# Nanobody substitutions against an Arm DNA-binding domain

The target is an Arm DNA-binding domain-containing protein from Gammaproteobacteria.

Target sequence: MMLLTELGIRRAKPKSSVYSLKDGKELSLRIEPRGGKLWHFRFYWQGKQQRISLGNYPDVGLLQARQRRDDARTLIANGIN

Starting nanobody, numbered sequentially like the target: QVQLQESGGGLVQAGGSLRLSCAASGITFPPILMAWYRQTPGKQRERIAIIFFNGATLYVDSVKGRFTISRDDAKNTMYLQMNSLIPEDTAVYYCNLALREGGKIRHFWGRGTQVTVSS

Modelled complex:
């Protein structure tokens, strides 16, 4: 599985249905039919799969999305007393 | 210096509602994440609600649908709207925020506010 590149993201075209490009198990870019590109982070929390938005491409670029994914992973995993 | 102050706690009858506030001072940019925790005597502090910088939220099952976390970055304040309260919700409620400073994530805590739900 290849990691995403900025060029690959810019070249990704909308299709008739939504699809996603993966940058590792937990970060993906959701490509909507109308052309929106949305960063998503998937994880398990309390035994259930969760998904949160990390922002929209291109306002949030690949490096920034990766930073947000890493921060979210750390904060969720290290739930603090 | 970052300081957090909870308010809005108190005594309420079962079925009632309360709104908690957490005012933050001494911060220069919005937190990555803010959260509400609660603690009953003899138990570990439990994280019950999370709100991220972009407004995304997570809740533990025991409060999902009854509690709503929100944030107002202009006021540096986080809220917890608590509806349909039950005696099991009785606890000290703490606010927590996480900031990125110099490549590290740092956590800050409020002093807590007591919520008591009578049957």
């Amino acid at each position: 599985m290849m990691l995403l590149t900025e060029l690959g993201i810019r070249r990704a075209k909308p299709k008739s249905s939504v699809y996603s490009l993966k940058d590792g198990k937990e970060l993906s870019l959701r490509i909507e039919p109308r052309g929106g590109k949305l960063w998503h982070f998937r994880f398990y929390w309390q035994g259930k799969q969760q998904r949160i938005s990390l922002g929209n491409y291109p306002d949030v670029g690949l490096l920034q999305a990766r930073q947000r994914r890493d921060d979210a992973r750390t904060l969720i995993a290290n739930g603090i007393n | 210096q970052v300081q957090l102050q909870e308010s809005g706690g108190g005594l309420v009858q079962a079925g009632g509602s309360l709104r908690l506030s957490c005012a933050a001072s001494g911060i220069t940019f919005p937190p990555i994440l803010m959260a509400w925790y609660r603690q009953t005597p003899g138990k570990q502090r439990e994280r019950i609600a999370i709100i991220f910088f972009n407004g995304a939220t997570l809740y533990v099952d025991s409060v999902k649908g009854r509690f709503t976390i929100s944030r107002d970055d202009a006021k540096n304040t986080m809220y917890l709207q608590m509806n349909s309260l039950i005696p099991e919700d009785t606890a000290v409620y703490y606010c927590n925020l996480a900031l990125r400073e110099g490549g590290k994530i740092r956590h800050f805590w409020g002093r807590g506010t007591q919520v008591t739900v009578s049957s």

All structures and outcomes here are computed predictions, not measurements.

## Phe52 to Glu

The binding outlook for Phe52 to Glu is likely negative. In the baseline, the best design so far, this CDR2 ring lies against target Ile52, Ala72 and Ile76. The mutant cannot be placed reliably, plausibly because a carboxylate is costly to bury among nonpolar side chains.

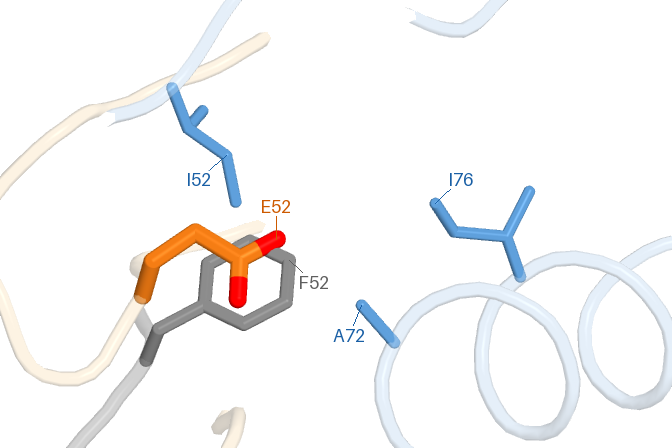
Phe52 to Glu beside target Ile52, Ala72 and Ile76, with the old side chain gray, the new one orange and target residues blue. Here and below, any dashes link polar atoms that lie close in one sampled model; the description keeps to bonds found in a majority of the models.

## Tyr59 to Phe

With Tyr59 to Phe in CDR2, predicted affinity is neither raised nor lowered. Tyrosine only grazes target Trp45 and Gln46, while the mutant hydrogen-bonds to Trp45 through its backbone. The hydroxyl appears dispensable, and the baseline stays.

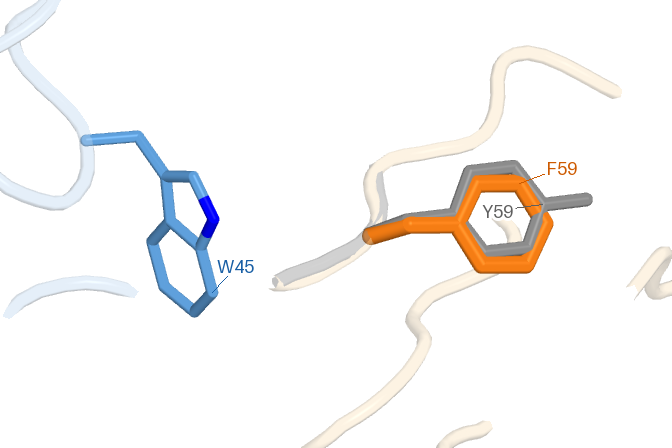
Tyr59 to Phe beside target Trp45.

## His107 to Asp

Per the model, His107 to Asp probably lowers affinity sharply. This CDR3 histidine rests on target Ile80, and the mutant has no dependable bound structure. A negative charge may be poorly tolerated beside that nonpolar surface.

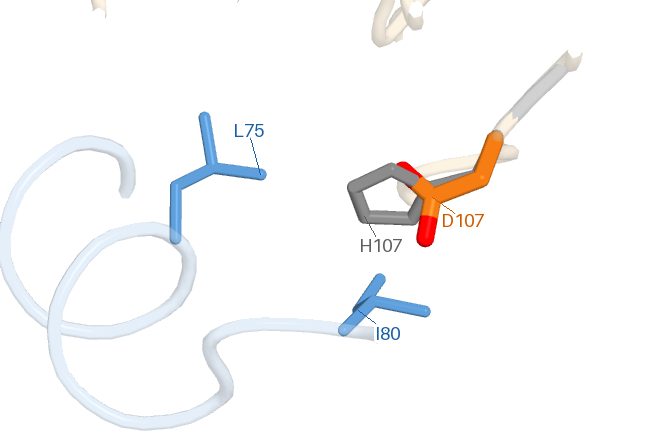
His107 to Asp, overlaid on the baseline pose, with target Leu75 and Ile80.

## Arg100 to Thr

Arg100 to Thr is predicted to be unfavorable. The CDR3 arginine forms a salt bridge with target Asp71, which threonine replaces with backbone and side-chain hydrogen bonds. The binder gains some contacts elsewhere, though its Ile32 leaves target Leu75. Neutral hydrogen bonds seem a poor trade for the charge pair.

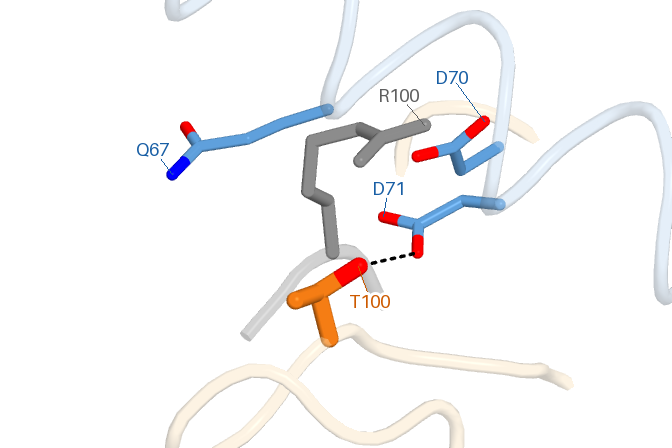
Arg100 to Thr with target Gln67, Asp70 and Asp71, the old binder overlaid on the new pose.

## Ile105 to Leu

For Ile105 to Leu, the binding outlook is likely positive. Both CDR3 side chains sit against Asp71, Thr74 and Leu75 on a target helix. Elsewhere, binder Phe52 reaches target Phe43, binder Phe53 reaches target Leu54, and binder Arg100 reaches target Gln67, while binder Ala56 eases off target Ile52. Moving the branch farther from the backbone may let the loops settle better. Leu105 joins the baseline.

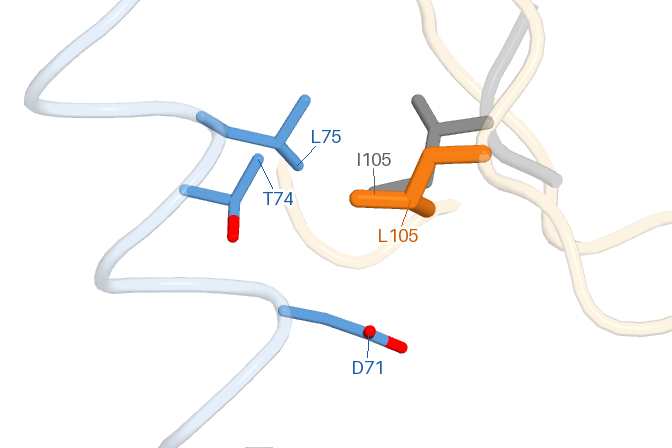
Ile105 to Leu against target Asp71, Thr74 and Leu75.

## Leu58 to Ile and Leu105 to Asn

Together, Leu58 to Ile and Leu105 to Asn lower predicted affinity greatly. In CDR2, Ile58 keeps leucine's contacts with target Phe43, Trp45 and Gln50. Asn105 retains target Thr74 but gives up Asp71 and Leu75. Lost nonpolar packing on the helix is a plausible cause, but neither substitution is tested alone.

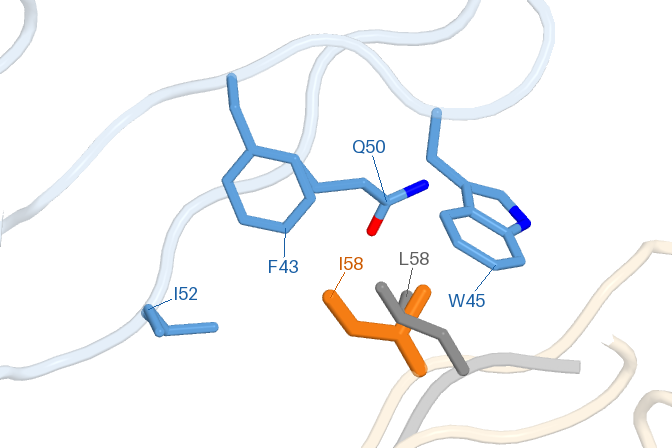
Leu58 to Ile with target Phe43, Trp45, Gln50 and Ile52.

## Phe52 to Val

The model suggests that Phe52 to Val weakens binding severely. The baseline ring spans target Phe43, Ile52 and Ile76, and with valine no convincing pose emerges. Since both valine and glutamate fare poorly, the site probably needs bulk as well as nonpolar character.

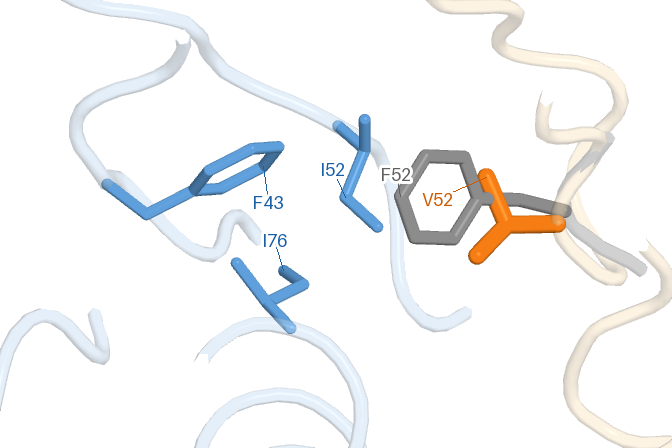
Phe52 to Val, overlaid on the baseline pose, with target Phe43, Ile52 and Ile76.

## Ala56 to Thr and Glu101 to Leu

Ala56 to Thr with Glu101 to Leu is computed to be favorable. In CDR2, alanine hardly reaches target Ile52, whereas the larger threonine settles against it. Position 101 in CDR3 makes no persistent target contact with either side chain. The added packing may help, but so might removing the charge, and their effects cannot be separated. Both substitutions enter the baseline.

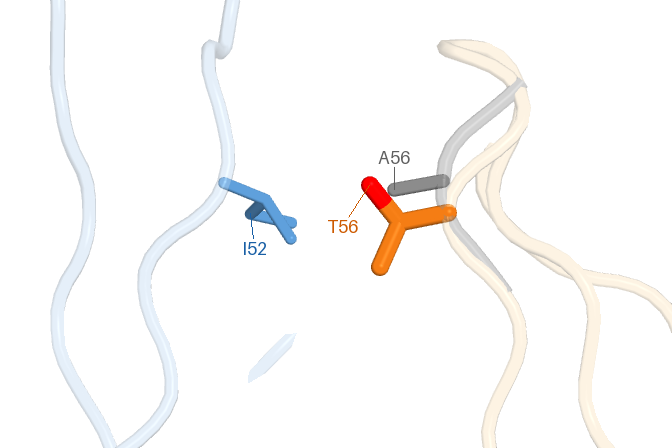
Ala56 to Thr beside target Ile52.

## Phe53 to Ala

Phe53 to Ala has a likely negative binding outlook. This CDR2 ring lies against target Leu54 and Arg68, while alanine holds no lasting contact. Binder Ile32 also loses target Ala72. The ring probably supplies useful surface against the leucine and the long arginine side chain.

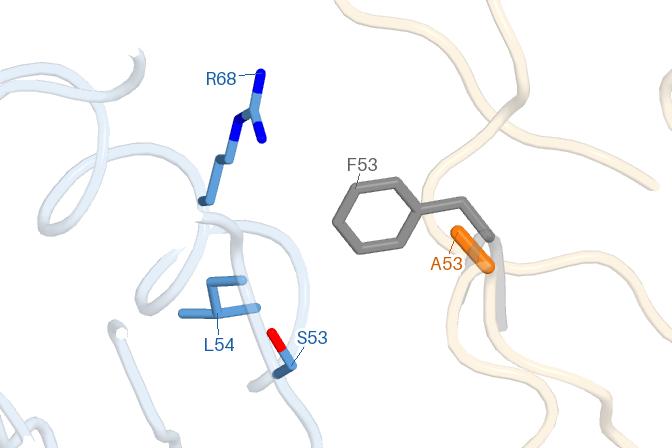
Phe53 to Ala with target Ser53, Leu54 and Arg68.

## Leu33 to Met and Phe52 to Val

With Leu33 to Met and Phe52 to Val, expected affinity falls below the baseline. Met33 in CDR1 keeps leucine's contact with target Leu75. Val52 loses target Phe43 and only brushes Ile52 and Ile76, while binder Ile32 shifts from target Arg68 and Ala72 to Asp71 and Leu75. The result fits the earlier valine mutant, although methionine's own effect is unknown.

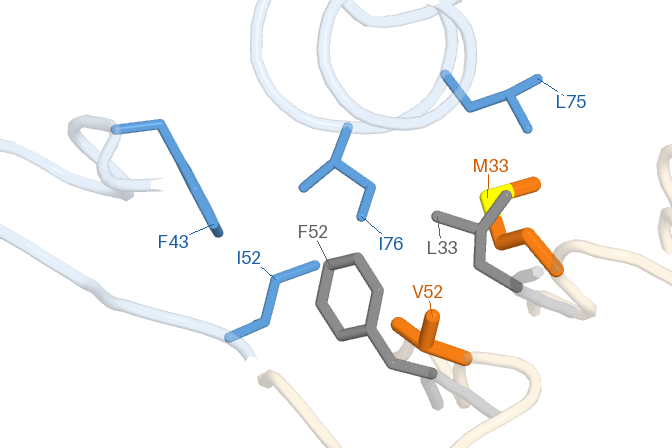
Phe52 to Val and Leu33 to Met with target Phe43, Ile52, Leu75 and Ile76.

## Asn54 to Asp

Per the model, Asn54 to Asp probably boosts affinity substantially. In the baseline, this CDR2 asparagine only skims target Ile52 and Ser53. Aspartate fits against both and hydrogen-bonds to the Ser53 backbone, a bond asparagine made in the starting design. A carboxylate is a strong acceptor and may hold this strand more steadily.

Binder Lys64 also moves away from the like-charged target Lys48, while binder Arg47 and Tyr59 lose contacts with target Trp45. Asp54 is carried forward.

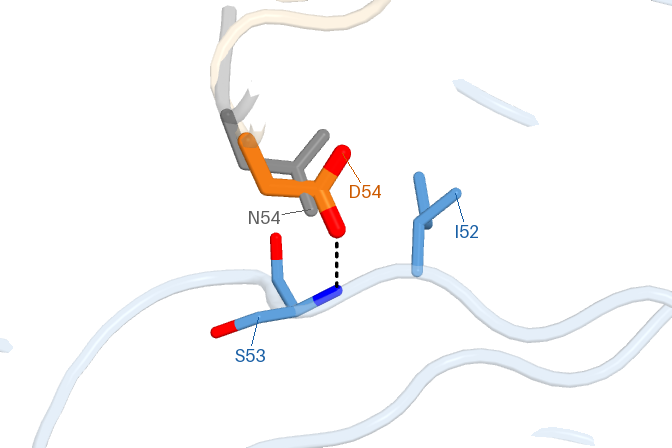
Asn54 to Asp beside target Ile52 and Ser53.

## Leu58 to Phe

Leu58 to Phe comes out as unfavorable in the prediction. The ring meets the same target residues as leucine: Phe43, Trp45 and Gln50. The contacts do not explain the decline, though the larger, flatter side chain may fit less well.

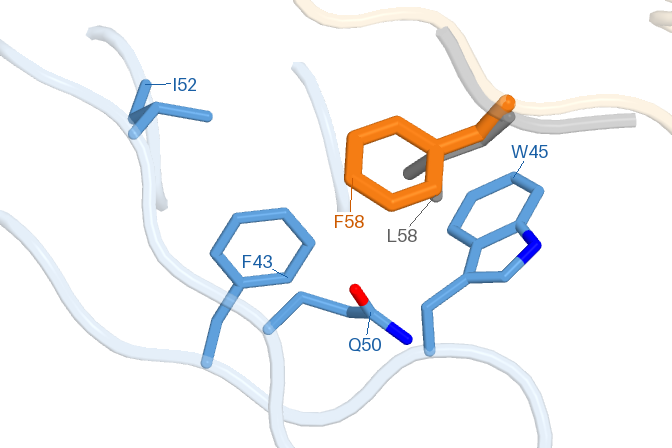
Leu58 to Phe with target Phe43, Trp45, Gln50 and Ile52.

## Ile32 to Val

The predicted binding outlook for Ile32 to Val is strongly negative. This CDR1 isoleucine contacts target Arg68 and Ala72, whereas valine contacts Leu75 instead. Binder Asp54 loses its packing against target Ile52, and new binder contacts form around target Trp45 and Gln46. Removing one methyl group may be enough to shift how the nanobody sits.

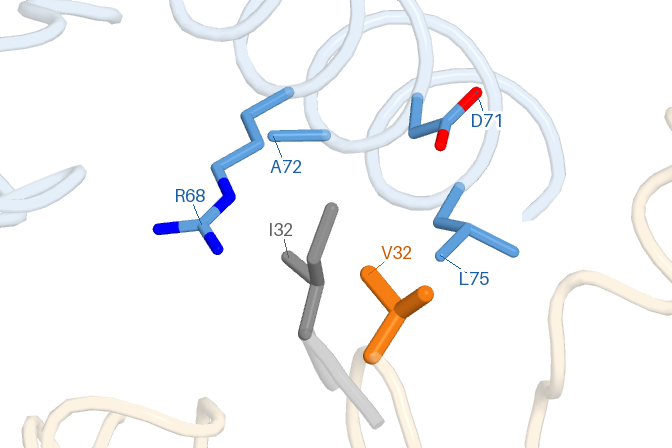
Ile32 to Val with target Arg68, Asp71, Ala72 and Leu75.

## Leu58 to Gly

Leu58 to Gly lowers modelled affinity relative to the baseline. Without a side chain, the position no longer engages target Phe43, Trp45 or Gln50. Alongside the phenylalanine mutant, this suggests a patch suited to a medium-sized aliphatic residue.

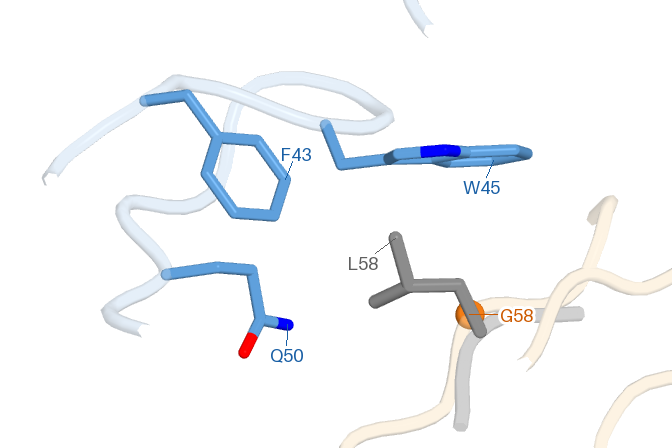
Leu58 to Gly with target Phe43, Trp45 and Gln50.

## Asp54 to Leu

According to the model, Asp54 to Leu probably reduces affinity. The new leucine touches target Ser53 and Leu54, but gives up target Ile52 and cannot make aspartate's hydrogen bond to the Ser53 backbone. Binder Lys64 also returns near target Lys48. A short acceptor seems more useful here than nonpolar surface.

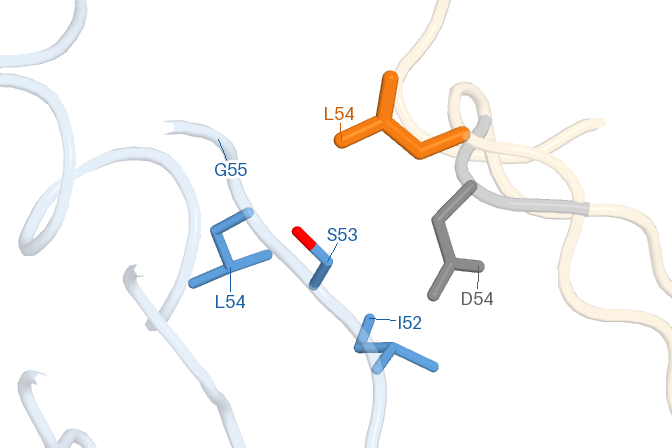
Asp54 to Leu with target Ile52, Ser53, Leu54 and Gly55.

## Tyr59 to Ala

Tyr59 to Ala has essentially no predicted effect. Both residues make only glancing contact with target Trp45 and Gln46, so the ring, like its hydroxyl, appears to contribute little. Binder Lys64 approaches target Lys48 here too, suggesting that this proximity alone costs little. The baseline keeps Tyr59.

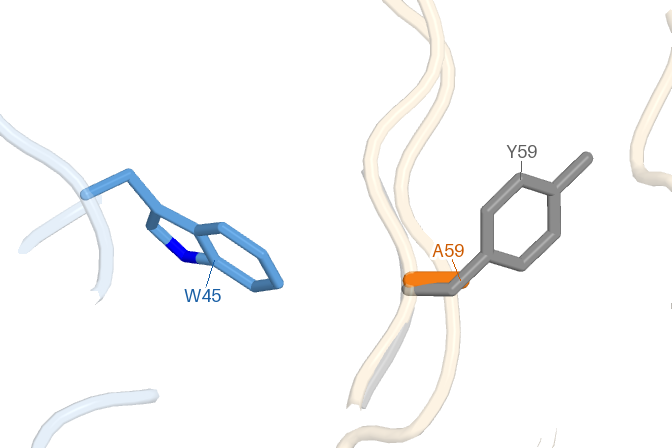
Tyr59 to Ala beside target Trp45.

## Leu58 to Ile and His107 to Leu

For Leu58 to Ile with His107 to Leu, the computed binding outlook is very negative. Ile58 preserves the contacts with target Phe43, Trp45 and Gln50, and position 107 scarcely touches target Leu75 before or after. Binder Ile32 loses target Ala72, and binder Lys64 nears target Lys48. These small changes do not readily explain so large a drop. Both Ile58 mutants fare badly, but each carries a second substitution, so blame remains uncertain.

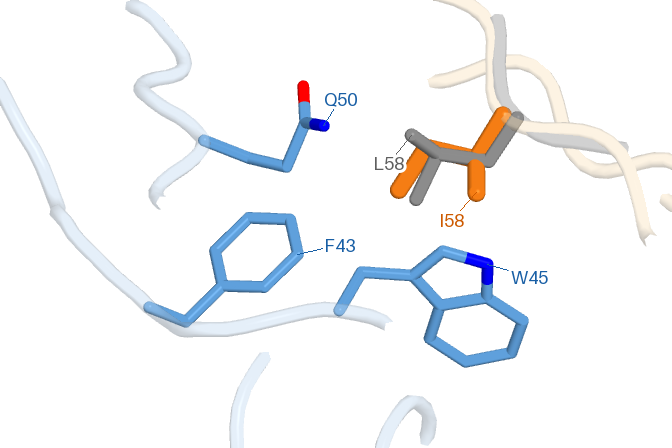
Leu58 to Ile with target Phe43, Trp45 and Gln50.

## The final design

The best design carries Asn54 to Asp, Ala56 to Thr, Glu101 to Leu and Ile105 to Leu. It is predicted to bind far better than the starting nanobody, with a confidently modelled interface.

Final sequence: QVQLQESGGGLVQAGGSLRLSCAASGITFPPILMAWYRQTPGKQRERIAIIFFDGTTLYVDSVKGRFTISRDDAKNTMYLQMNSLIPEDTAVYYCNLALRLGGKLRHFWGRGTQVTVSS

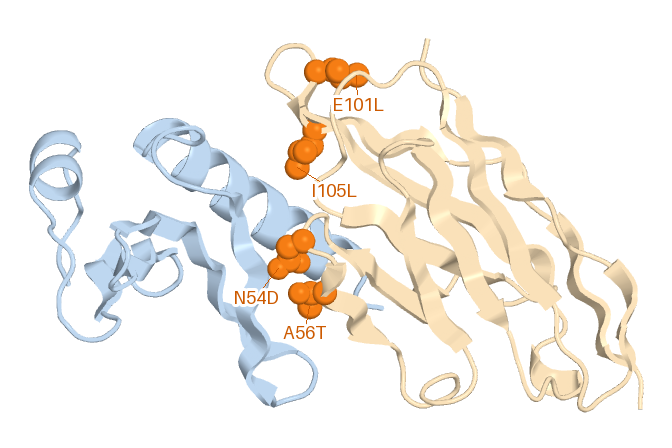
The final complex, with the target pale blue, the binder pale orange and side chains that differ from the start as orange spheres.

## What this target wants from a binder

The predictions favor nonpolar packing across the target's strands and helix, supported by well-placed charged side chains.

In CDR2, they favor large rings at binder position 52, against target Phe43, Ile52 and Ile76, and at 53, against target Leu54 and Arg68. Binder position 54 does best with aspartate bonded to the target Ser53 backbone, and 58 with leucine beside target Phe43 and Trp45. Binder Thr56 adds contact with target Ile52, though its benefit is seen only together with Leu101.

Along the helix, the predictions favor binder Ile32 against target Arg68 and Ala72, binder Leu105 against target Thr74 and Leu75, and binder Arg100 paired with target Asp71. Binder Leu33, Arg47, Ile50 and Ala98 also contact the target, but their individual importance is untested.

The binder changes to avoid are shrinking positions 32, 52 or 53, placing an acid at 52 or 107, removing the charge at 100, making 54 nonpolar, and replacing Leu58 with glycine or phenylalanine. Ile58, Asn105 and Leu107 are suspect only from paired substitutions, while position 59 tolerates both replacements tried.